Designing a minibinder against MraZ

The target is the transcriptional regulator MraZ from Candidatus Paceibacterota.

Target sequence: MFIGKYYYTLESKGRVSLPKVFRTHQKNWVITRGLDGAIFLFPETIYQLEVEKLSQLSSHKRIVRDAVRLLSNDAVNLTPDKLGRISIPDYLIATAGLSKNLVIVGSLSKVEIWDRDKYHTYMETLVVAAETTVEQLPGQV

Starting binder sequence: DEEDEEESEEDEEESLEEMLKIAVKFEKKHGKFSIIKDIAFYLAERYGVMSDEELEALYNKLKNQ

Predicted complex (target, then binder):
């Protein structure tokens, strides 16, 4: 189970550190296009189970082919390097609008990578709608 | 009457339902959320078929079986 948020900088050649807590028990990953402007990072085994199930549907139907395209066409297998970094493909950097500052978040069964400003703008919209959540109030629990 | 077979809205709805069935089976078996559910919602919007409300109702029906 992946939880929490971590702030990193996008380095040369599309490299970024993956939080140690996420990679301690997980070596092989699949990175792919996300749905809300994020990038999704799956444990390889979870990704394989999803693809296997989806591949059982008839590819004759265009909507099924589009589901496969969303899940598979942009996907790349990754293993963090010796320094715990992954290389994000240029086309995913472009589609997610990633700039220098990134946020990497646990999303339970997967990890998400966001442009930091885009993530905070998105989350502020949610928080304002539901009431302000204040994690850092002095003296709060 | 010969095949005039383009994908209809009914064919697309059937495919979305099949995706939701797969997602529910995955979630029940592994105790984890399935990305296929999210893809189904995304594609329904892109294709202009089944509202989020209709899909959510269908998903909940499938979960309770």
């Amino acid at each position: 189970m992946f939880i929490g948020k971590y702030y990193y900088t996008l380095e040369s050649k599309g490299r970024v550190s993956l939080p140690k807590v996420f990679r301690t028990h997980q070596k092989n990953w699949v990175i792919t296009r996300g749905l809300d402007g994020a990038i999704f990072l799956f444990p390889e085994t979870i990704y394989q189970l999803e693809v296997e199930k989806l591949s059982q549907l008839s590819s004759h139907k265009r909507i099924v082919r589009d589901a496969v395209r969303l899940l598979s066409n942009d996907a790349v297998n990754l293993t963090p390097d010796k320094l715990g970094r992954i290389s994000i493909p240029d086309y995913l950097i472009a589609t997610a609008g990633l700039s220098k500052n990134l946020v990497i978040v646990g999303s339970l069964s997967k990890v998400e990578i966001w442009d930091r400003d885009k993530y905070h703008t998105y989350m502020e919209t949610l928080v304002v709608a539901a009431e302000t959540t204040v994690e850092q109030l002095p003296g709060q629990v | 009457d010969e095949e005039d077979e383009e994908e209809s809205e009914e064919d697309e709805e059937e495919s979305l339902e099949e995706m939701l069935k797969i997602a529910v089976k995955f979630e029940k078996k592994h105790g984890k959320f399935s990305i296929i559910k999210d893809i189904a919602f995304y594609l329904a919007e892109r294709y202009g078929v089944m509202s989020d409300e209709e899909l959510e109702a269908l998903y909940n029906k499938l979960k309770n079986q």

All structures and binding outcomes here come from prediction rather than measurement.

Problem: What happens when the starting binder takes three substitutions: isoleucine 22 to alanine in helix 1, phenylalanine 33 to proline in the connecting loop, and isoleucine 35 to valine in helix 2?

Solution: Predicted binding is improved, and this becomes the running best. Pro33 stays against target Leu108 and adds a backbone hydrogen bond to Ser109. Val35 still meets target Phe40, Phe42, Glu50 and Leu71, while Ala22 keeps target Lys53 but loses Leu57. The new bond may help, though no substitution is tested alone.

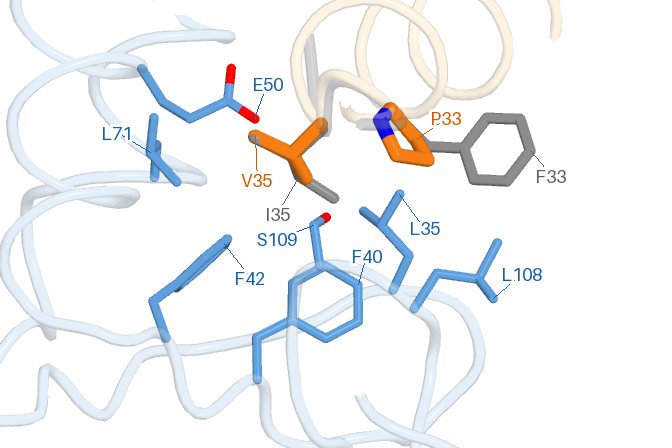
Isoleucine 35 to valine and phenylalanine 33 to proline near target Phe40, Phe42, Glu50, Leu108 and Ser109, with old side chains gray, new ones orange and target residues blue. The close-ups each come from a single predicted structure, whose polar contacts are dashed; the text counts only contacts that most of the models share.

Problem: How does the running best respond to serine 15 to threonine and phenylalanine 26 to lysine, both in helix 1?

Solution: The predicted loss is large. Thr15 adds target Lys61 to its Ile63 contact. Lys26 remains against target Leu49 and Glu50 and forms a salt bridge with the latter, but binder Lys25 now sits near the like-charged target Lys53. A charge pair probably cannot replace the ring's broad nonpolar face.

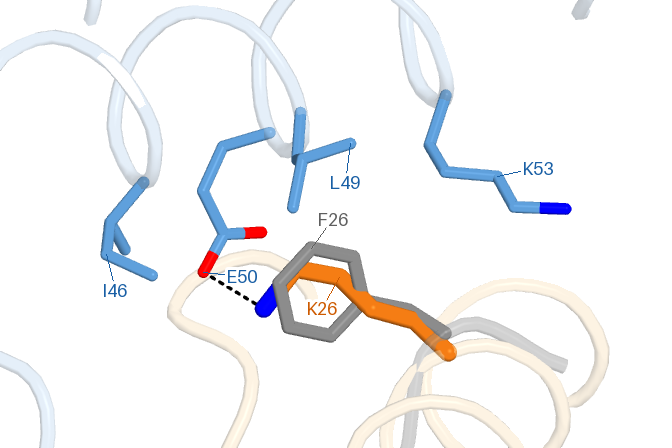
Phenylalanine 26 to lysine, with target Ile46, Leu49, Glu50 and Lys53.

Problem: What about glutamate 18 to asparagine in helix 1, with serine 34 to threonine in the loop?

Solution: Predicted binding is essentially unchanged, so neither is kept. Position 18 only grazes target Leu57 either way, and threonine preserves the hydroxyl that lets serine hydrogen-bond to target Glu50.

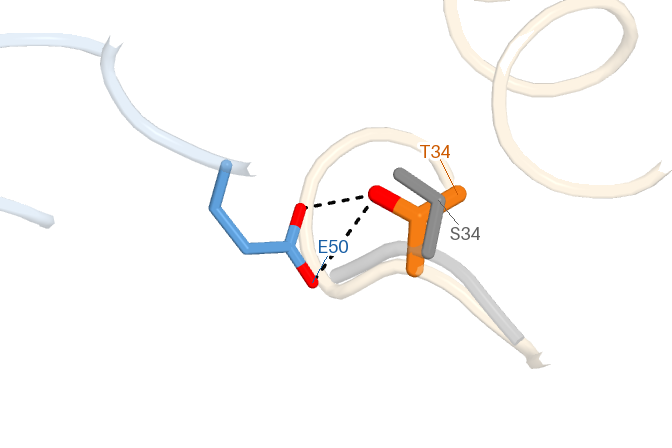
Serine 34 to threonine, with target Glu50.

Problem: What follows from glutamate 12 to asparagine and leucine 16 to threonine in helix 1, plus valine 35 to arginine in helix 2?

Solution: This step is predicted to weaken binding sharply. Positions 12 and 16 both draw back from target Ile63, and the salt bridge from 12 to target Arg62 disappears. Arg35 hydrogen-bonds to the backbone of target Arg33, but brings a charge among target Phe40, Phe42 and Leu71, which is likely costly.

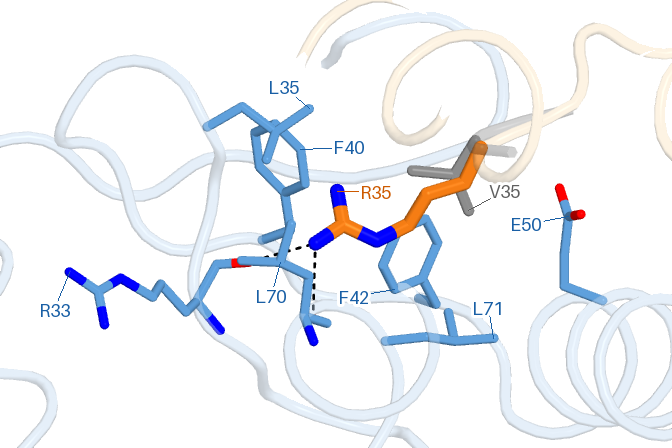
Valine 35 to arginine, with target Arg33, Phe40, Phe42 and Leu71.

Problem: How does the binder fare with glutamate 18 to methionine in helix 1, and valine 35 to asparagine and isoleucine 36 to lysine in helix 2?

Solution: Predicted binding is greatly reduced, and the binder cannot be placed reliably. Val35 had occupied the target's aromatic patch, and Ile36 lay against target Lys53 and Leu54. Making both polar plausibly removes an anchor, with Lys36 also facing a like charge.

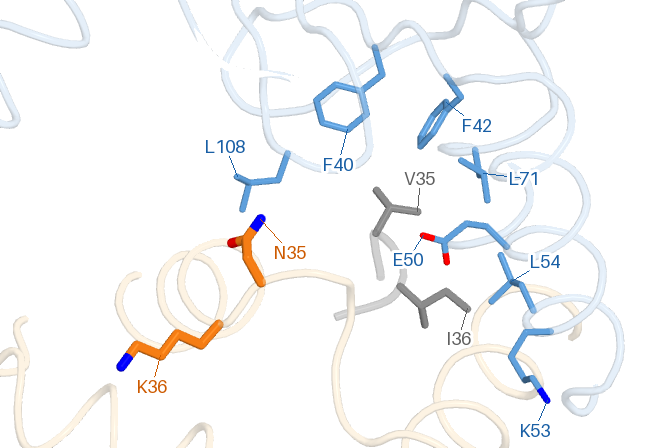
Valine 35 to asparagine and isoleucine 36 to lysine, overlaid on the earlier pose near target Phe40, Phe42, Lys53 and Leu54.

Problem: What comes of histidine 30 to glutamine in helix 1 and glutamate 45 to aspartate in helix 2?

Solution: Predicted binding holds about level, and the running best stays. Glutamine rests against target Leu49 as histidine did, and neither acid at 45 makes lasting contact with the target.

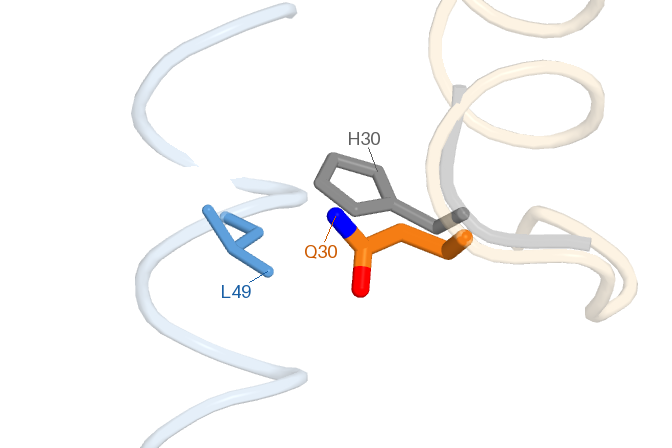
Histidine 30 to glutamine, with target Leu49.

Problem: What is the effect of aspartate 11 to glutamate in helix 1 and aspartate 38 to glutamate in helix 2?

Solution: The pair is predicted to boost binding and is carried forward. Asp38 only brushed target Leu35 and Lys110, whereas the longer Glu38 forms a salt bridge with Lys110, despite the nearby target Glu112. Position 11 loses its bridge to target Lys61, so the extra reach at 38 is the likelier benefit.

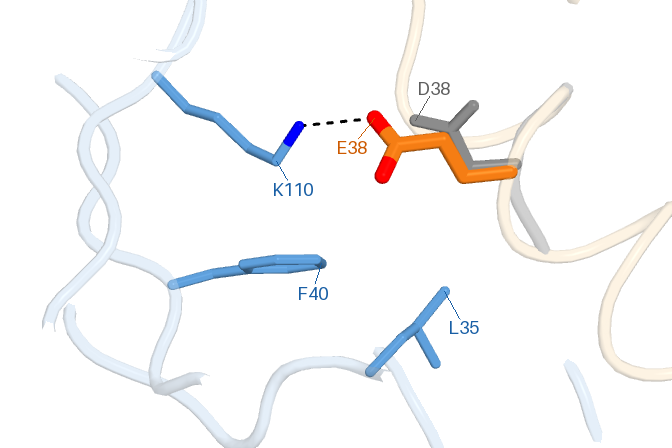
Aspartate 38 to glutamate, with target Leu35, Phe40 and Lys110.

Problem: What if the substitutions are glutamate 7 to lysine in the N-terminal loop, and isoleucine 39 to arginine and leucine 43 to serine in helix 2?

Solution: A large predicted loss follows, with no dependable pose. Ile39 had covered target Ala67, and Leu43 spanned target Ile63, Asp66, Ala67 and Leu70. Arginine and serine seem poorly suited to this mostly nonpolar surface. Lys7 also puts a positive charge where glutamate met target Lys61 and Arg62.

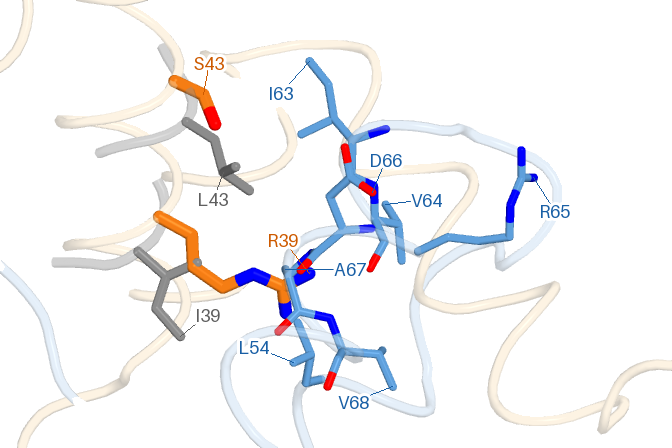
Isoleucine 39 to arginine and leucine 43 to serine, overlaid on the earlier pose near target Ile63, Asp66 and Ala67.

Problem: How do glutamate 11 to tryptophan in helix 1 and tyrosine 47 to phenylalanine in helix 2 affect the design?

Solution: They are predicted to diminish binding. Trp11 lies more fully against target Lys61, and Phe47 keeps the ring contacts with target Arg62 and Ile63. Without the hydroxyl, however, the hydrogen bonds to target Arg62 and Asp66 vanish, which may explain the decline.

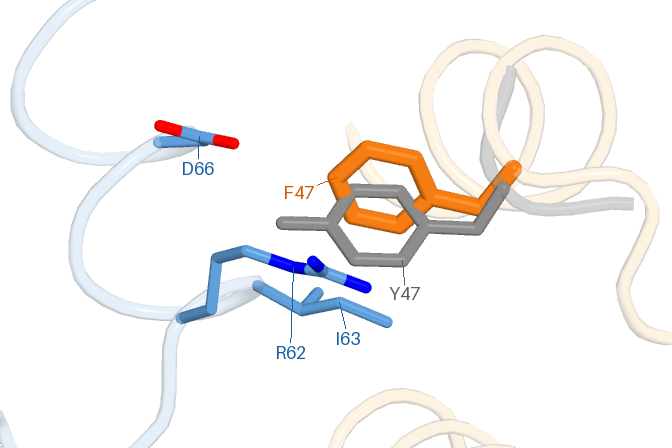
Tyrosine 47 to phenylalanine, with target Arg62, Ile63 and Asp66.

Problem: What results from histidine 30 to glutamine in helix 1, with isoleucine 36 to valine and glutamate 38 to arginine in helix 2?

Solution: Predicted binding is reduced. Gln30 still touches target Leu49 and was tolerated earlier. The shorter Val36 loses target Lys53 and hardly reaches Leu54. Arg38 pairs with target Asp36 and Glu112, but faces a like charge in Lys110, its position's former partner. Either helix 2 substitution could be responsible.

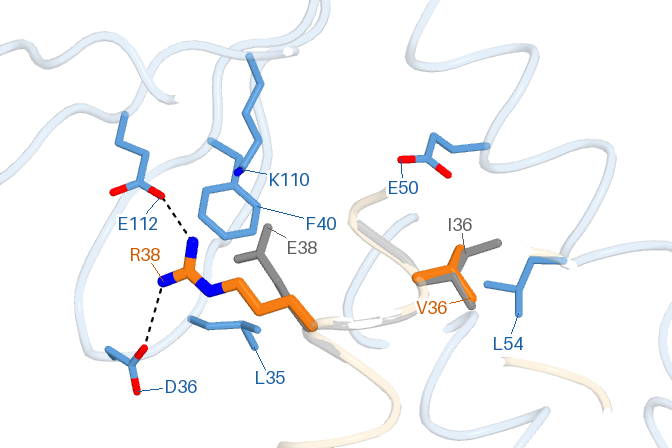
Glutamate 38 to arginine and isoleucine 36 to valine, with target Asp36, Leu54, Lys110 and Glu112.

Problem: Where do glutamate 7 to isoleucine in the N-terminal loop, histidine 30 to glutamate in helix 1 and leucine 43 to tyrosine in helix 2 lead?

Solution: They lead to a predicted loss. Ile7 gives up the contact with target Lys61 and the hydrogen bond to the Arg62 backbone, while Glu30 stays by target Leu49. Tyr43 bonds to the backbone of target Asp66 but leaves Ile63 and Leu70, suggesting that the ring fits less well than leucine.

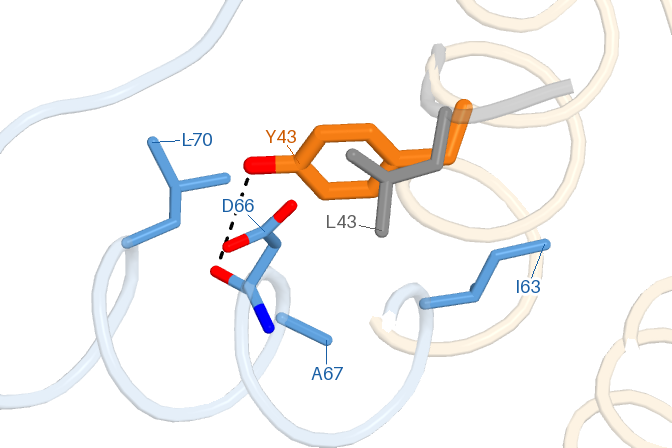
Leucine 43 to tyrosine, with target Ile63, Asp66, Ala67 and Leu70.

Problem: What do glutamate 7 to alanine near the N-terminus, glutamate 11 to proline in helix 1 and serine 34 to threonine in the connecting loop do together?

Solution: The combination is predicted to weaken binding. Thr34 keeps its bond to target Glu50, as when it was tolerated before, so suspicion falls on the others. Ala7 loses hold of target Lys61 and Arg62. Pro11 skims Lys61 as glutamate did, but proline may disturb the helix.

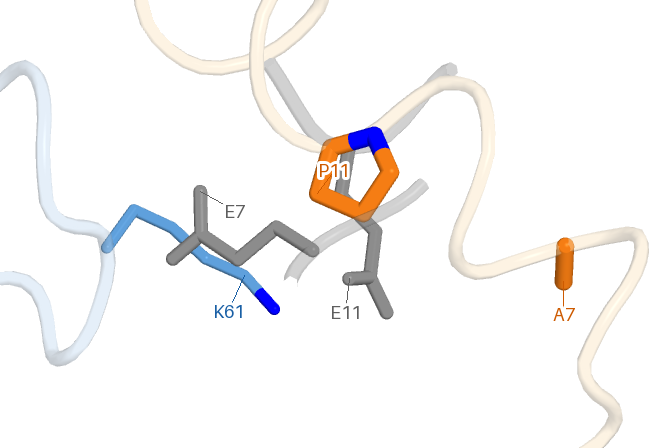
Glutamate 7 to alanine and glutamate 11 to proline near target Lys61, with the old binder overlaid on the new pose.

Problem: What happens with phenylalanine 26 to lysine in helix 1 and serine 34 to lysine in the loop?

Solution: Predicted binding is greatly reduced, leaving the binder's placement uncertain. The ring against target Leu49 and the hydroxyl bonded to target Glu50 are both removed. Although lysine complements Glu50 in charge, shape seems to matter more here.

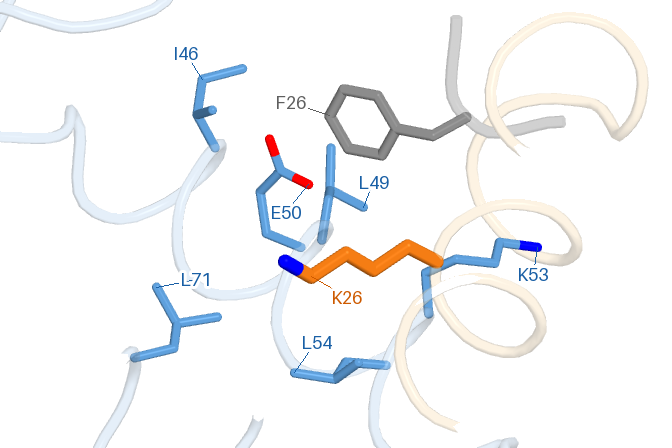
Phenylalanine 26 to lysine, overlaid on the earlier pose near target Leu49, Glu50 and Lys53.

Problem: What about glutamate 12 to aspartate and leucine 16 to isoleucine in helix 1, plus glutamate 38 to methionine in helix 2?

Solution: This step is predicted to diminish binding. Asp12 and Ile16 preserve their positions' contacts with target Arg62 and Ile63. Met38 settles against target Leu35 and Phe40 but cannot form the Lys110 salt bridge, again suggesting that an acid suits this position.

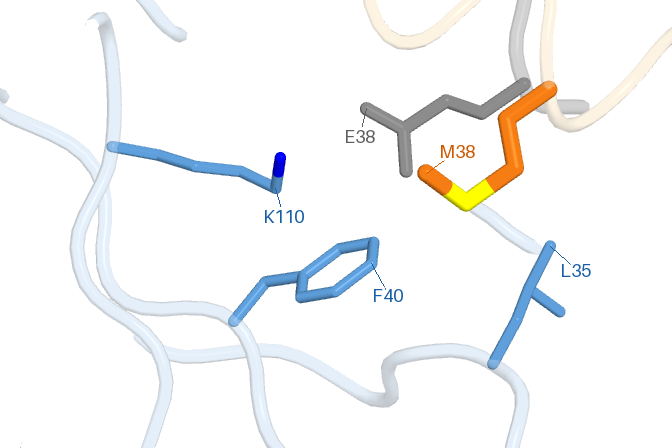
Glutamate 38 to methionine, with target Leu35, Phe40 and Lys110.

Problem: How does the design respond to aspartate 4 to glutamate in the N-terminal loop and histidine 30 to leucine in helix 1?

Solution: Predicted binding is about unchanged, and both are dropped. Glu4 gains a salt bridge to target Arg62, Leu30 maintains contact with target Leu49, and binder Lys32 slips off target Ile46. An added salt bridge need not bring a net gain.

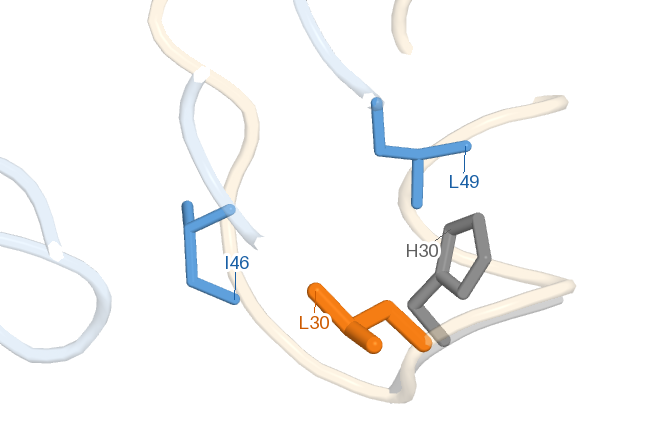
Histidine 30 to leucine, with target Ile46 and Leu49.

Problem: What follows from methionine 19 to glutamate and phenylalanine 26 to isoleucine, both in helix 1?

Solution: The predicted loss is large, and no trustworthy pose emerges. Met19 had lain against target Leu57 and Ala67, where a charge is probably unwelcome. Isoleucine is nonpolar but may cover target Leu49 less well than Phe26 did.

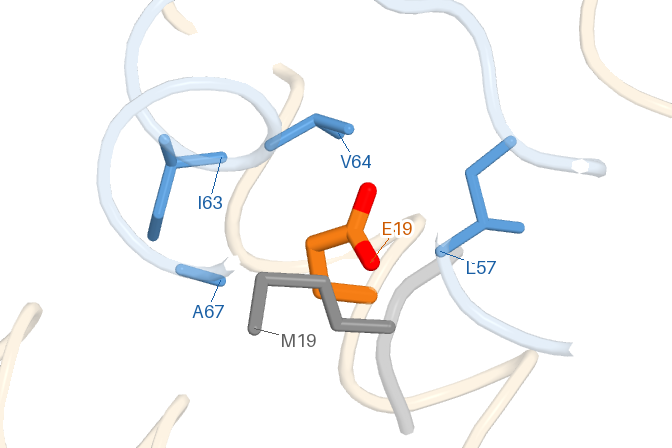
Methionine 19 to glutamate, overlaid on the earlier pose near target Leu57, Ile63 and Ala67.

Problem: What comes of glutamate 12 to glutamine, methionine 19 to leucine and lysine 29 to glutamate, all in helix 1?

Solution: These are predicted to strengthen binding and join the running best. Position 29, previously without a steady partner, forms a salt bridge with target Lys53, which binder Lys25 and Phe26 now also touch. Leu19 keeps target Ala67 but loses Leu57, and Gln12 keeps target Ile63. Both Gln12 and binder Tyr47 lack the earlier polar links to target Arg62, so the gains around Lys53 may outweigh those losses.

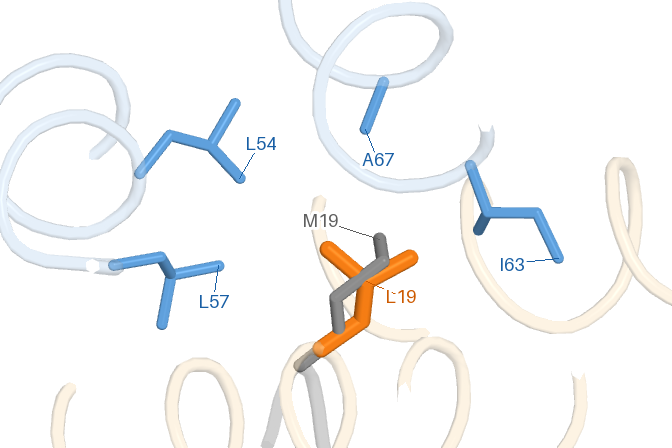
Methionine 19 to leucine, with target Leu54, Leu57, Ile63 and Ala67.

That design is the overall best, with a confidently modelled interface and predicted binding greatly improved over the start. It carries Glu11, Gln12, Leu19, Ala22, Glu29, Pro33, Val35 and Glu38.

Final binder sequence: DEEDEEESEEEQEESLEELLKAAVKFEKEHGKPSVIKEIAFYLAERYGVMSDEELEALYNKLKNQ

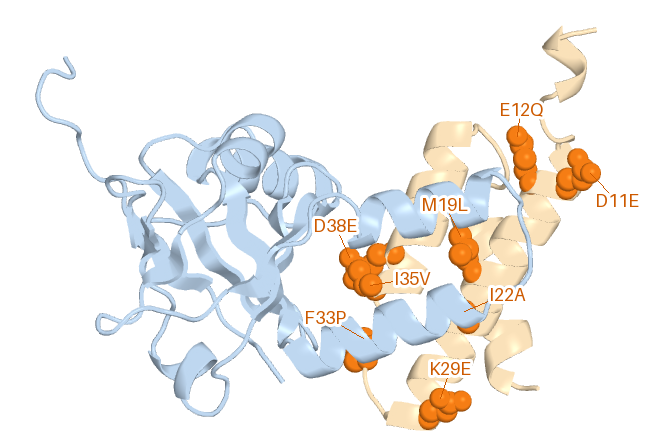
The final complex, with the target pale blue, the binder pale orange and side chains that differ from the start as orange spheres.

Since the substitutions came in groups, the lessons are inferences. The predictions favor a nonpolar core: binder Val35 against target Phe40, Phe42 and Leu71, Ile36 against target Leu54, Phe26 against target Leu49, and aliphatic side chains at binder positions 16, 19, 39 and 43 over target Ile63, Ala67 and Leu70.

Around that core, they favor binder glutamates at 7, 29 and 38, facing target Lys61, Lys53 and Lys110 respectively. They also favor binder Pro33 beside target Ser109, a small hydroxyl side chain at 34 for target Glu50, and Tyr47 for target Asp66. Binder positions 18, 30 and 45 look more permissive. The predictions argue against polar or charged residues in the core, replacing the ring at 26, shortening 36, enlarging 43, or giving up the acids at 7 and 38.